The target is an aspartyl/asparaginyl/proline hydroxylase domain-containing protein from an Actinomycetes bacterium.

Target sequence: MLRFFHAHESPDAWHANPGWQFFGPALLPSMHSIVQSYAMAEPEFPKAMFARLMPSAGITRHTDSAASNLLVHKIHVPVATTPDVQFEVAGEYFHLEVGHAYEVNNVVPHSALNPSNTPRVHFIFEVYDAALVREA

Starting minibinder: MAKAYVFPFLFGKKPKNLKVNVASRVIPVDFKSDPDGGVIRQLKRIYEILDEKGLLQPVDDPDAYFDSLDEILDR

In silico complex, binder last:
């Protein structure tokens, strides 16, 4: 687990990433704009990060636990990629292009492969409608 | 060399027992509210600042890292 400016202090540093204080005023409207078509009454964003997958690197996951309780929309926004980068979900292959955003199924096994010589970078966040939680 | 690098912004607080309909696999989000690409350019610019400052951190598995962010708030 990487920590930023409170690594020697307490677990409370985990709630306040310095990057959010600085970039959150720009990132929050961007996330709202990306999911505007979902027409959520009260969108909330519990997680957000950049992820860079290095050249020749791949990721493989298999998860039963995600199927039990992971109940949010997971959004990928490519910011740097090439056409040969692959995203695999349940045996089906996709290329996620810059200029678009994608909802990815977060409860089935998936993998990624960057066979190119340049890094692949996605902005990844979660969103749910808090109004639906109160009505449930 | 690490397989991946990350920079987290938000650590999730999610209601218990939330269930939403999720995409079957991958669905494009209807992102027509950004006709001049300004949101994508802003995200890319923020990434470039973080990269220039050396702030991305190495991880073995960025998806596992992302999932682990839920656990930070159980304390």
């Amino acid at each position: 687990m990487l920590r930023f400016f409170h690594a020697h202090e307490s677990p409370d540093a985990w709630h306040a990433n310095p990057g959010w204080q600085f970039f959150g005023p720009a990132l929050l409207p961007s996330m709202h704009s990306i999911v505007q078509s979902y027409a959520m009454a009260e969108p909330e964003f519990p997680k957000a990060m950049f992820a860079r997958l290095m050249p020749s690197a791949g990721i493989t996951r298999h998860t039963d636990s995600a199927a039990s309780n992971l109940l949010v929309h997971k959004i990928h926004v490519p910011v740097a990629t090439t056409p040969d980068v692959q995203f695999e979900v349940a045996g089906e292959y996709f290329h996620l292009e810059v200029g678009h955003a994608y909802e990815v199924n977060n409860v089935v096994p998936h993998s990624a492969l960057n066979p190119s010589n340049t890094p692949r970078v996605h902005f990844i966040f979660e969103v749910y409608d808090a109004a639906l939680v109160r009505e449930a | 060399m690490a397989k991946a690098y990350v920079f987290p912004f938000l650590f999730g607080k999610k209601p218990k027992n939330l269930k939403v309909n999720v995409a079957s696999r991958v669905i494009p989000v209807d992102f027509k509210s950004d006709p001049d690409g300004g949101v994508i350019r802003q995200l890319k610019r923020i990434y470039e600042i973080l990269d220039e400052k050396g702030l991305l951190q190495p991880v073995d598995d960025p998806d596992a890292y992302f999932d682990s962010l839920d656990e930070i708030l159980d304390r």

Every structure and outcome here is a computational prediction, and no binding was measured.

## Trial 1: Position 2

Changing the binder's alanine 2 to isoleucine was computed to be neutral, so the starting sequence remained the working design. Both side chains, in the opening loop, only grazed the target's Met54. The extra bulk apparently found little to rest against.

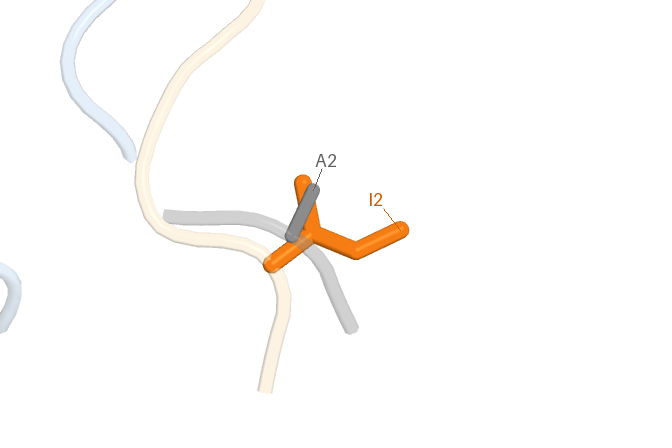
Alanine 2 to isoleucine, with no target residue near enough to draw; close-ups show old side chains in gray, new ones in orange and target residues in blue. These views use one predicted model apiece and draw its polar contacts as dashes; some don't hold up in repeat predictions, and the text doesn't count them.

## Trial 2: Position 11

Phenylalanine 11 to glutamine scored level with the working design and was not kept. In the loop after the binder's first strand, the ring had touched the target's His15 and Asn17. Glutamine instead lay against target Trp20 and made a backbone hydrogen bond with Pro46, while the binder's Leu10 lost contacts. The gains and losses may have canceled.

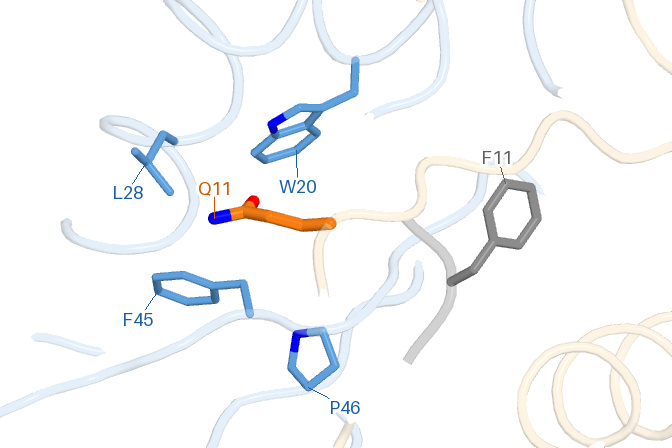
Phenylalanine 11 to glutamine near target Trp20 and Pro46, with the old binder laid onto the new pose.

## Trial 3: Positions 63 and 64

Aspartate 63 to glutamate and alanine 64 to valine, both in the binder's second helix, left predicted binding about the same and were set aside. The longer acid exchanged a hydrogen bond to the target's His110 for a salt bridge with its Lys74, plausibly an even trade. Neither residue at 64 made steady contact.

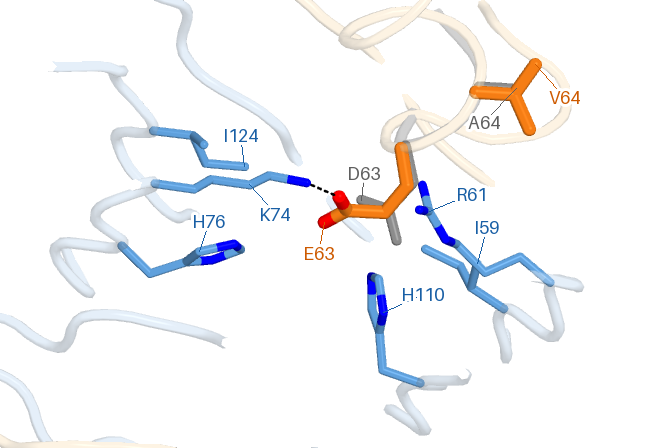
Aspartate 63 to glutamate and alanine 64 to valine, with target Lys74 and His110.

## Trial 4: Positions 10 and 73

Leucine 10 to proline, paired with leucine 73 to phenylalanine, was computed to make little difference and was dropped. Proline, which has no backbone hydrogen to donate, lost the first strand's bond to target Ala48 but touched Trp14 and accepted a bond from His15. In the second helix, position 73 switched from target His15 to Pro11.

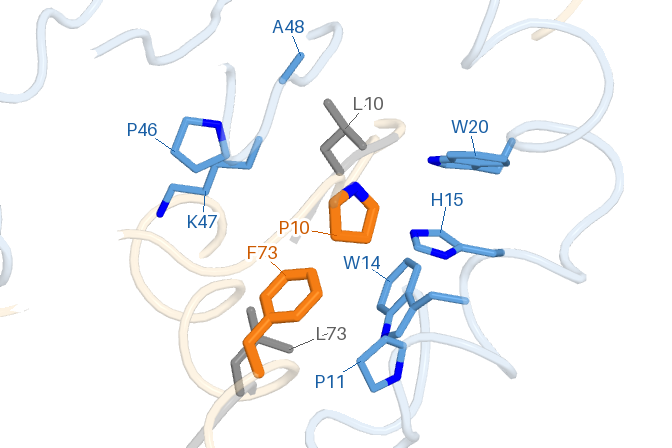
Leucine 10 to proline and leucine 73 to phenylalanine, with target Pro11, Trp14, His15 and Ala48.

## Trial 5: Position 22

Valine 22 to lysine gave a better predicted binder, which became the working design. In the binder's long loop, valine had simply rested against the target's Asn105. Lysine reached further, hydrogen bonding to the backbone of target Asn69 and Val72, bonding to Asn106 and lying along Val107.

Exposed backbone oxygens suit an amine on a long, flexible arm, which probably explains the gain. Contacts also shifted elsewhere, with the binder's Phe11 meeting target Leu28 and Met31.

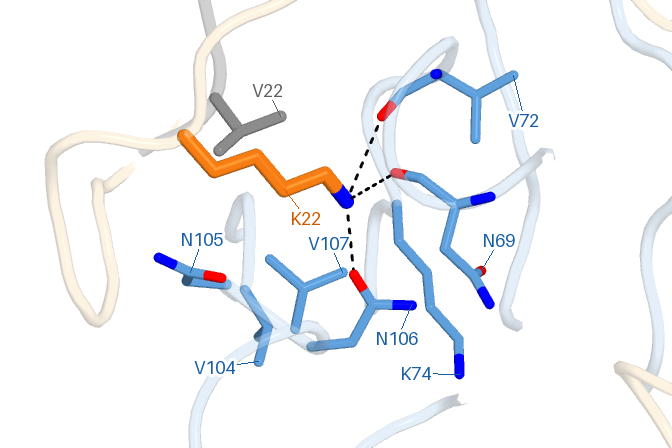
Valine 22 to lysine, with target Asn69, Val72, Asn106 and Val107.

## Trial 6: Positions 7 and 25

With phenylalanine 7 to tyrosine and arginine 25 to lysine, the binder scored much as before, and neither edit was retained. Tyrosine kept the first strand's backbone bond to target Phe50 and added a hydrogen bond to Gly19. In the long loop, lysine lost arginine's bonds to the backbone of target Val89 and Ala90, but preserved the packing there and the salt bridge with Glu92.

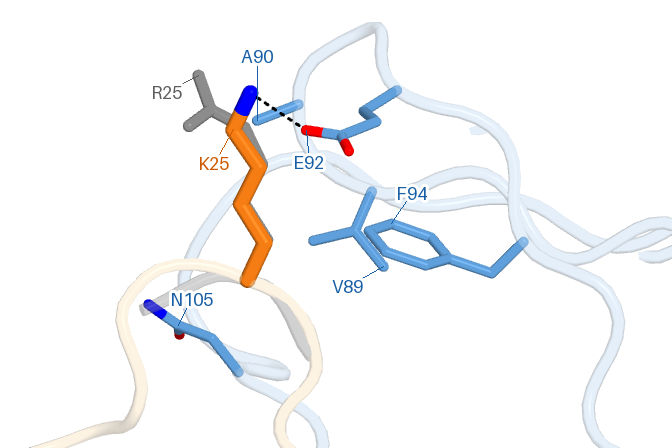
Arginine 25 to lysine, with target Val89, Ala90, Glu92 and Phe94.

## Trial 7: Position 40

Isoleucine 40 to phenylalanine, in the first helix, was neither favorable nor unfavorable in the prediction and was left out. Isoleucine had touched the target's Gly99, and the ring extended this to Val77 and His100. Meanwhile the binder's Ser33 lost its hydrogen bonds, perhaps offsetting the broader contact.

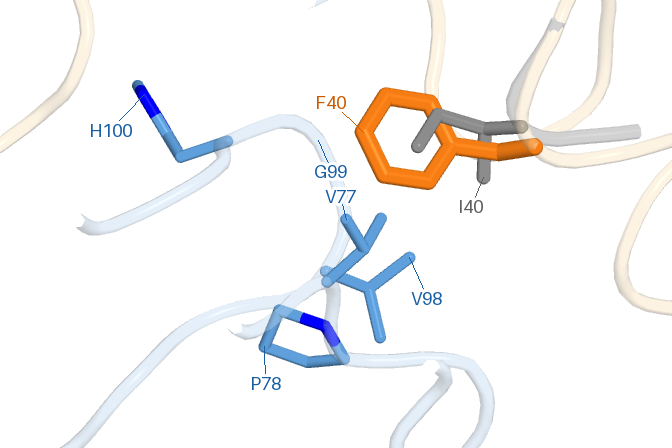
Isoleucine 40 to phenylalanine, with target Val77, Gly99 and His100.

## Trial 8: Positions 17 and 68

Asparagine 17 to threonine and serine 68 to phenylalanine together scored above the working design, and both were carried forward. In the long loop, threonine only brushed target Leu71 and Val133, as asparagine had. In the second helix, serine had made no steady contact, and phenylalanine just reached target Ala7. These faint contacts do not explain the gain, and neither edit was tested alone.

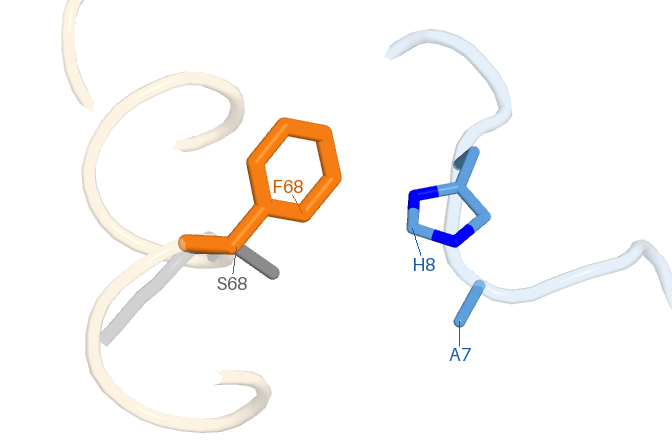
Serine 68 to phenylalanine, with target Ala7 and His8.

## Trial 9: Position 23

Predicted binding hardly moved with alanine 23 to serine, so alanine stayed. It had packed against the target's Glu103 and made a backbone hydrogen bond to Asn105, whereas serine only skimmed Asn105. Its loop neighbors, the binder's Lys22 and Ser24, picked up bonds to Asn105 and may have compensated.

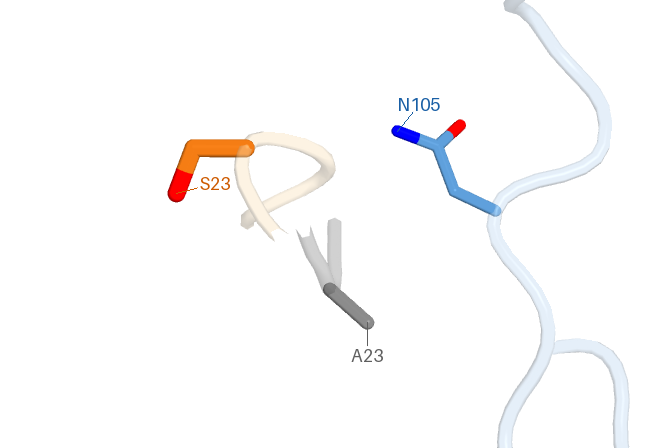
Alanine 23 to serine beside target Asn105, with the old binder laid onto the new pose.

## Trial 10: Positions 9 and 14

Phenylalanine 9 to valine, combined with lysine 14 to isoleucine, produced a far poorer predicted binder and was discarded. From the first strand, the ring had nestled among target Trp20, Leu27, Ala48 and Phe50. Valine kept the backbone pairing but no longer reached Trp20 or Phe50. In the loop, isoleucine added contact with target Leu71 but lost lysine's hydrogen bond to Ser68. An underfilled hydrophobic pocket is a plausible cause, though either edit could have contributed.

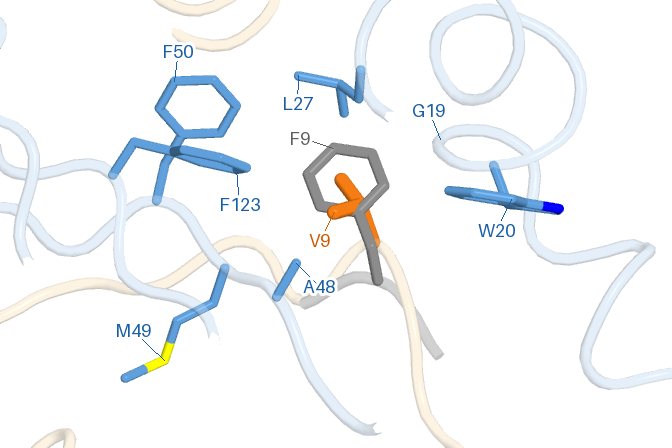
Phenylalanine 9 to valine, with target Trp20, Leu27, Ala48 and Phe50.

## Trial 11: Position 25

Arginine 25 to glycine was computed to be unfavorable and was not adopted. The backbone bond to the target's Asn105 survived, but the salt bridge with Glu92 vanished, along with the contacts to Val89, Ala90 and Phe94. Since lysine had been tolerated in trial 6, this site seems to suit a long, positively charged side chain. Glycine may also have loosened the loop.

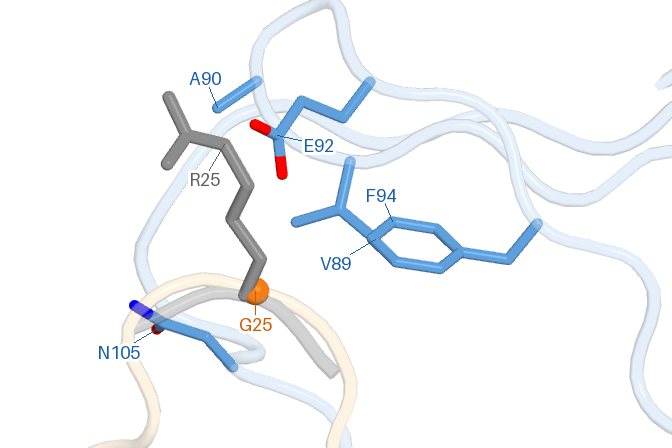
Arginine 25 to glycine, with target Glu92, Phe94 and Asn105.

## Trial 12: Position 69

Leucine 69 to phenylalanine scored far below the working design, which stayed unchanged. Leucine had packed from the second helix against the target's Lys47, while the ring met target Phe5 instead. The binder's Pro8 and Leu10 also lost hold of target Trp14, suggesting that the bulkier residue disturbed the fit beyond its own site.

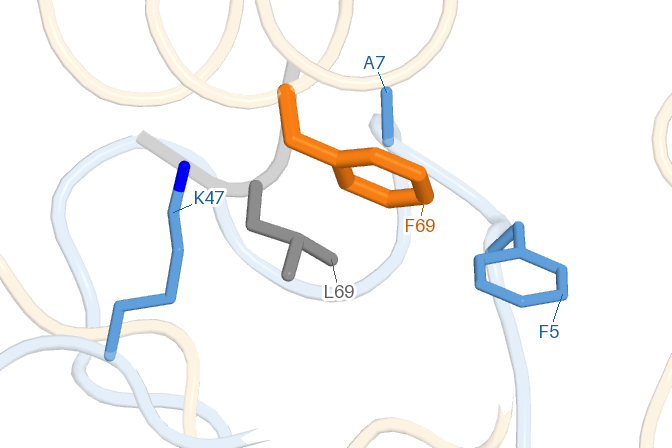
Leucine 69 to phenylalanine, with target Phe5, Ala7 and Lys47.

## Trial 13: Positions 46 and 67

Isoleucine 46 to glycine and aspartate 67 to threonine were computed to be strongly unfavorable as a pair, and were rejected. Isoleucine had pressed against target Phe23, Leu27 and Phe50. Glycine left that oily patch largely uncovered and may have weakened the first helix. In the second helix, threonine lost aspartate's contact with target Ala66 and its hydrogen bond to Asn69, although it removed a like charge near Asp64. The edits' separate effects are unknown.

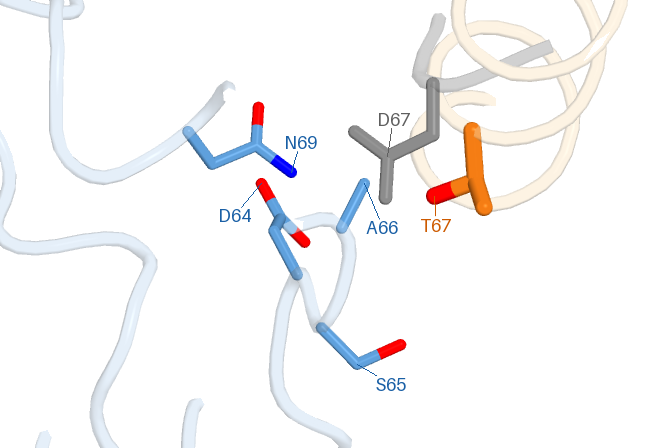
Aspartate 67 to threonine, with target Asp64, Ala66 and Asn69.

## Trial 14: Positions 47 and 66

Tyrosine 47 to leucine plus phenylalanine 66 to valine made a much poorer predicted binder, and neither was kept. In the first helix, leucine still touched target Phe50 and Val121 but could not replace tyrosine's hydrogen bond to Arg52. In the second, valine retained target Lys47 and Met49 while losing Ala48, Lys74, Ile124 and Glu126. Either loss, or both, could account for the drop.

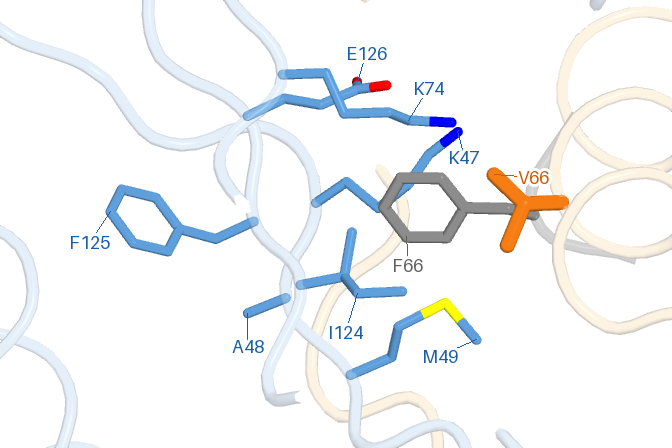
Phenylalanine 66 to valine, with target Lys47, Met49, Lys74, Ile124 and Glu126.

## Trial 15: Position 43

Changing leucine 43 to methionine sent the binder far below the working design in the prediction, so leucine remained. Methionine kept this first-helix position's contacts with target Phe50, Val77 and Phe123, and even added Leu27. Those contacts alone do not explain the result. The longer chain may have crowded the pocket, as contacts around the binder's first strand also rearranged.

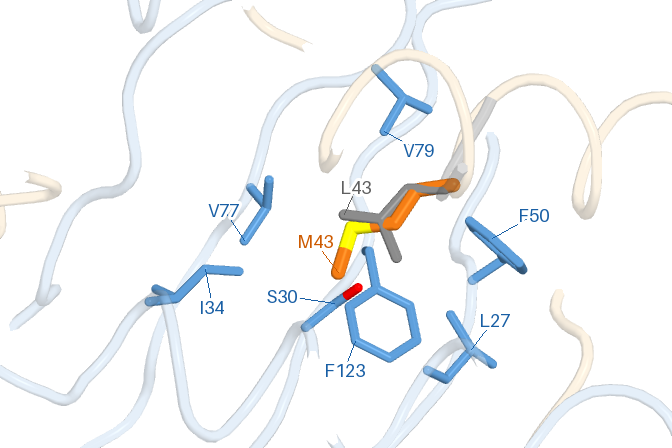
Leucine 43 to methionine, with target Leu27, Phe50, Val77 and Phe123.

## Trial 16: Position 43

Leucine 43 to valine scored on a par with the working design and did not replace it. Valine lost touch with the target's Val77 but held on to Phe50 and Phe123. Taken with the methionine result, this suggests that the pocket accepts a shorter, branched side chain more readily than a longer one.

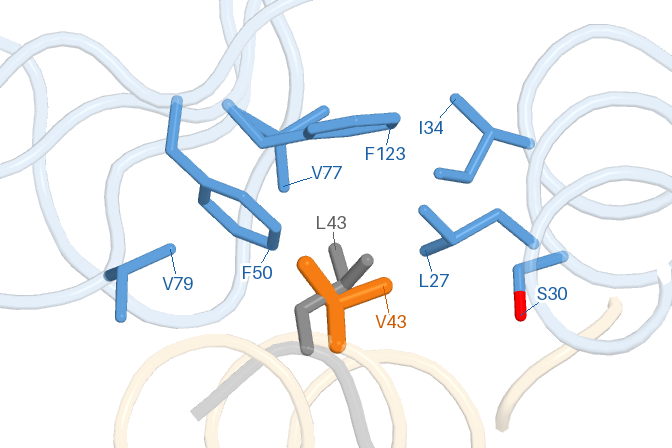
Leucine 43 to valine, with target Phe50, Val77 and Phe123.

## Trial 17: Position 15

Proline 15 to methionine yielded a poorer predicted binder and was passed over. Both residues touched target Leu71, Val72 and Tyr128, but methionine traded Val133 for Pro46. The binder's adjacent Lys14 also lost its hydrogen bond to target Ser68. Proline's rigid ring may have been holding this part of the loop in shape.

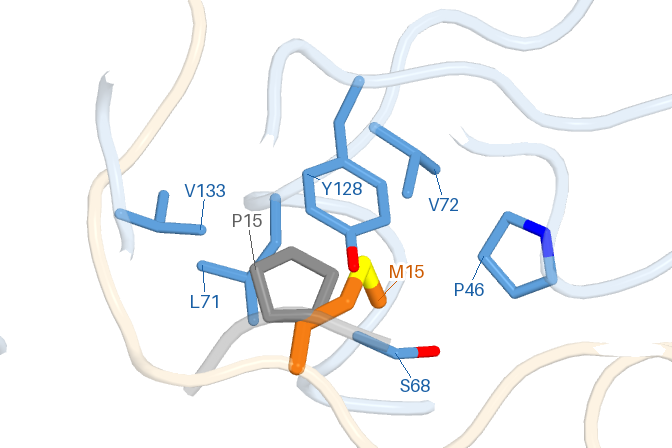
Proline 15 to methionine, with target Pro46, Leu71, Tyr128 and Val133.

## Trial 18: Positions 18 and 20

Together, leucine 18 to histidine and valine 20 to threonine scored below the working design and went no further. Histidine kept the loop's contacts with target Leu132, Val133 and Ala136. Threonine still lay against target Leu71, Val72 and His73, adding hydrogen bonds to the backbone of Leu70 and Val72. Burying more polar groups on these largely hydrophobic surfaces may have cost more than the new bonds repaid, but neither edit can be singled out.

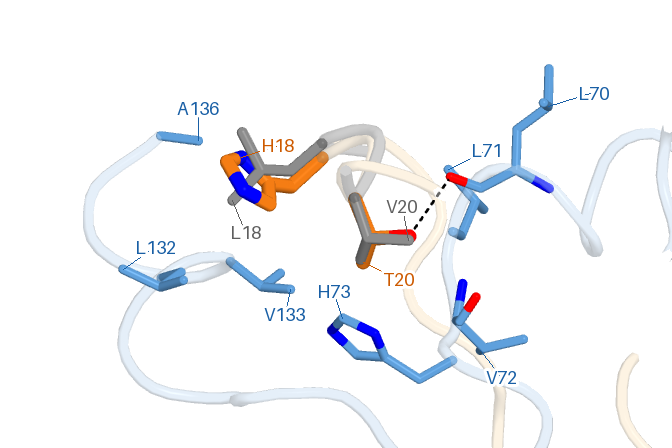
Leucine 18 to histidine and valine 20 to threonine, with target Leu70, Leu71, Val72, Leu132 and Val133.

## Trial 19: Position 9

Phenylalanine 9 to methionine was computed to be roughly neutral, and phenylalanine stayed. Methionine lost the target's Trp20 but gained Met49 and kept Leu27, Ala48 and Phe50. Unlike valine in trial 10, it still reached Phe50, hinting that hydrophobic reach matters more here than an aromatic ring.

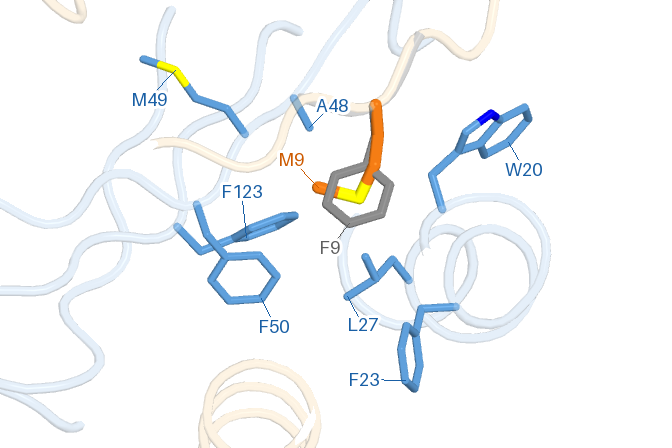
Phenylalanine 9 to methionine, with target Trp20, Leu27, Met49 and Phe50.

## The resulting design

The best design came from trial 8 and carried valine 22 to lysine, asparagine 17 to threonine and serine 68 to phenylalanine. It was a far better predicted binder than the starting sequence, with a confidently modelled interface.

Final sequence: MAKAYVFPFLFGKKPKTLKVNKASRVIPVDFKSDPDGGVIRQLKRIYEILDEKGLLQPVDDPDAYFDFLDEILDR

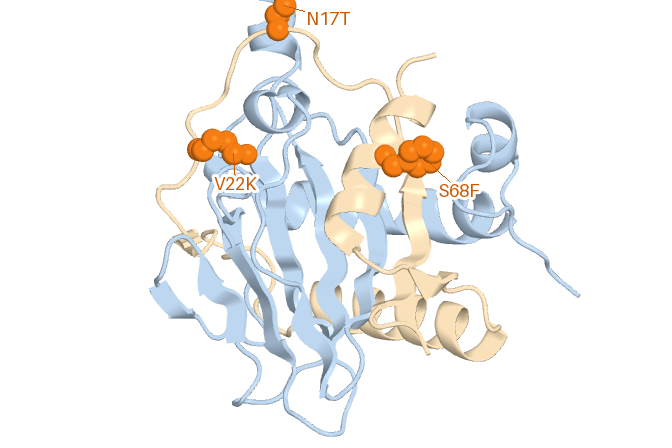
The whole final complex, with the target in pale blue, the binder in pale orange and side chains that differ from the start as orange spheres.

## What this target wants

The predictions favor a binder whose first strand pairs with the target's backbone from Ala48 to Met54, with hydrophobic side chains covering the patch around target Phe23, Leu27 and Phe50. Phenylalanine or methionine suited binder position 9, and leucine or valine suited 43. Binder Ile46, Tyr47 and Phe66 look worth preserving, although each was changed only alongside another edit.

In the binder's long loop, the models favor lysine at 22 to reach target backbone oxygens, and arginine or lysine at 25 to meet target Glu92. They also favor proline at 15 and, less certainly, nonpolar residues at 18 and 20. Binder Thr17 and Phe68 helped as a pair, for unclear reasons.

The predictions argue against stripping the side chain from position 25, or placing methionine at 15 or 43 or phenylalanine at 69. Extra contacts did not guarantee better predicted binding, so each side chain's size and polarity should be matched to the surface it meets.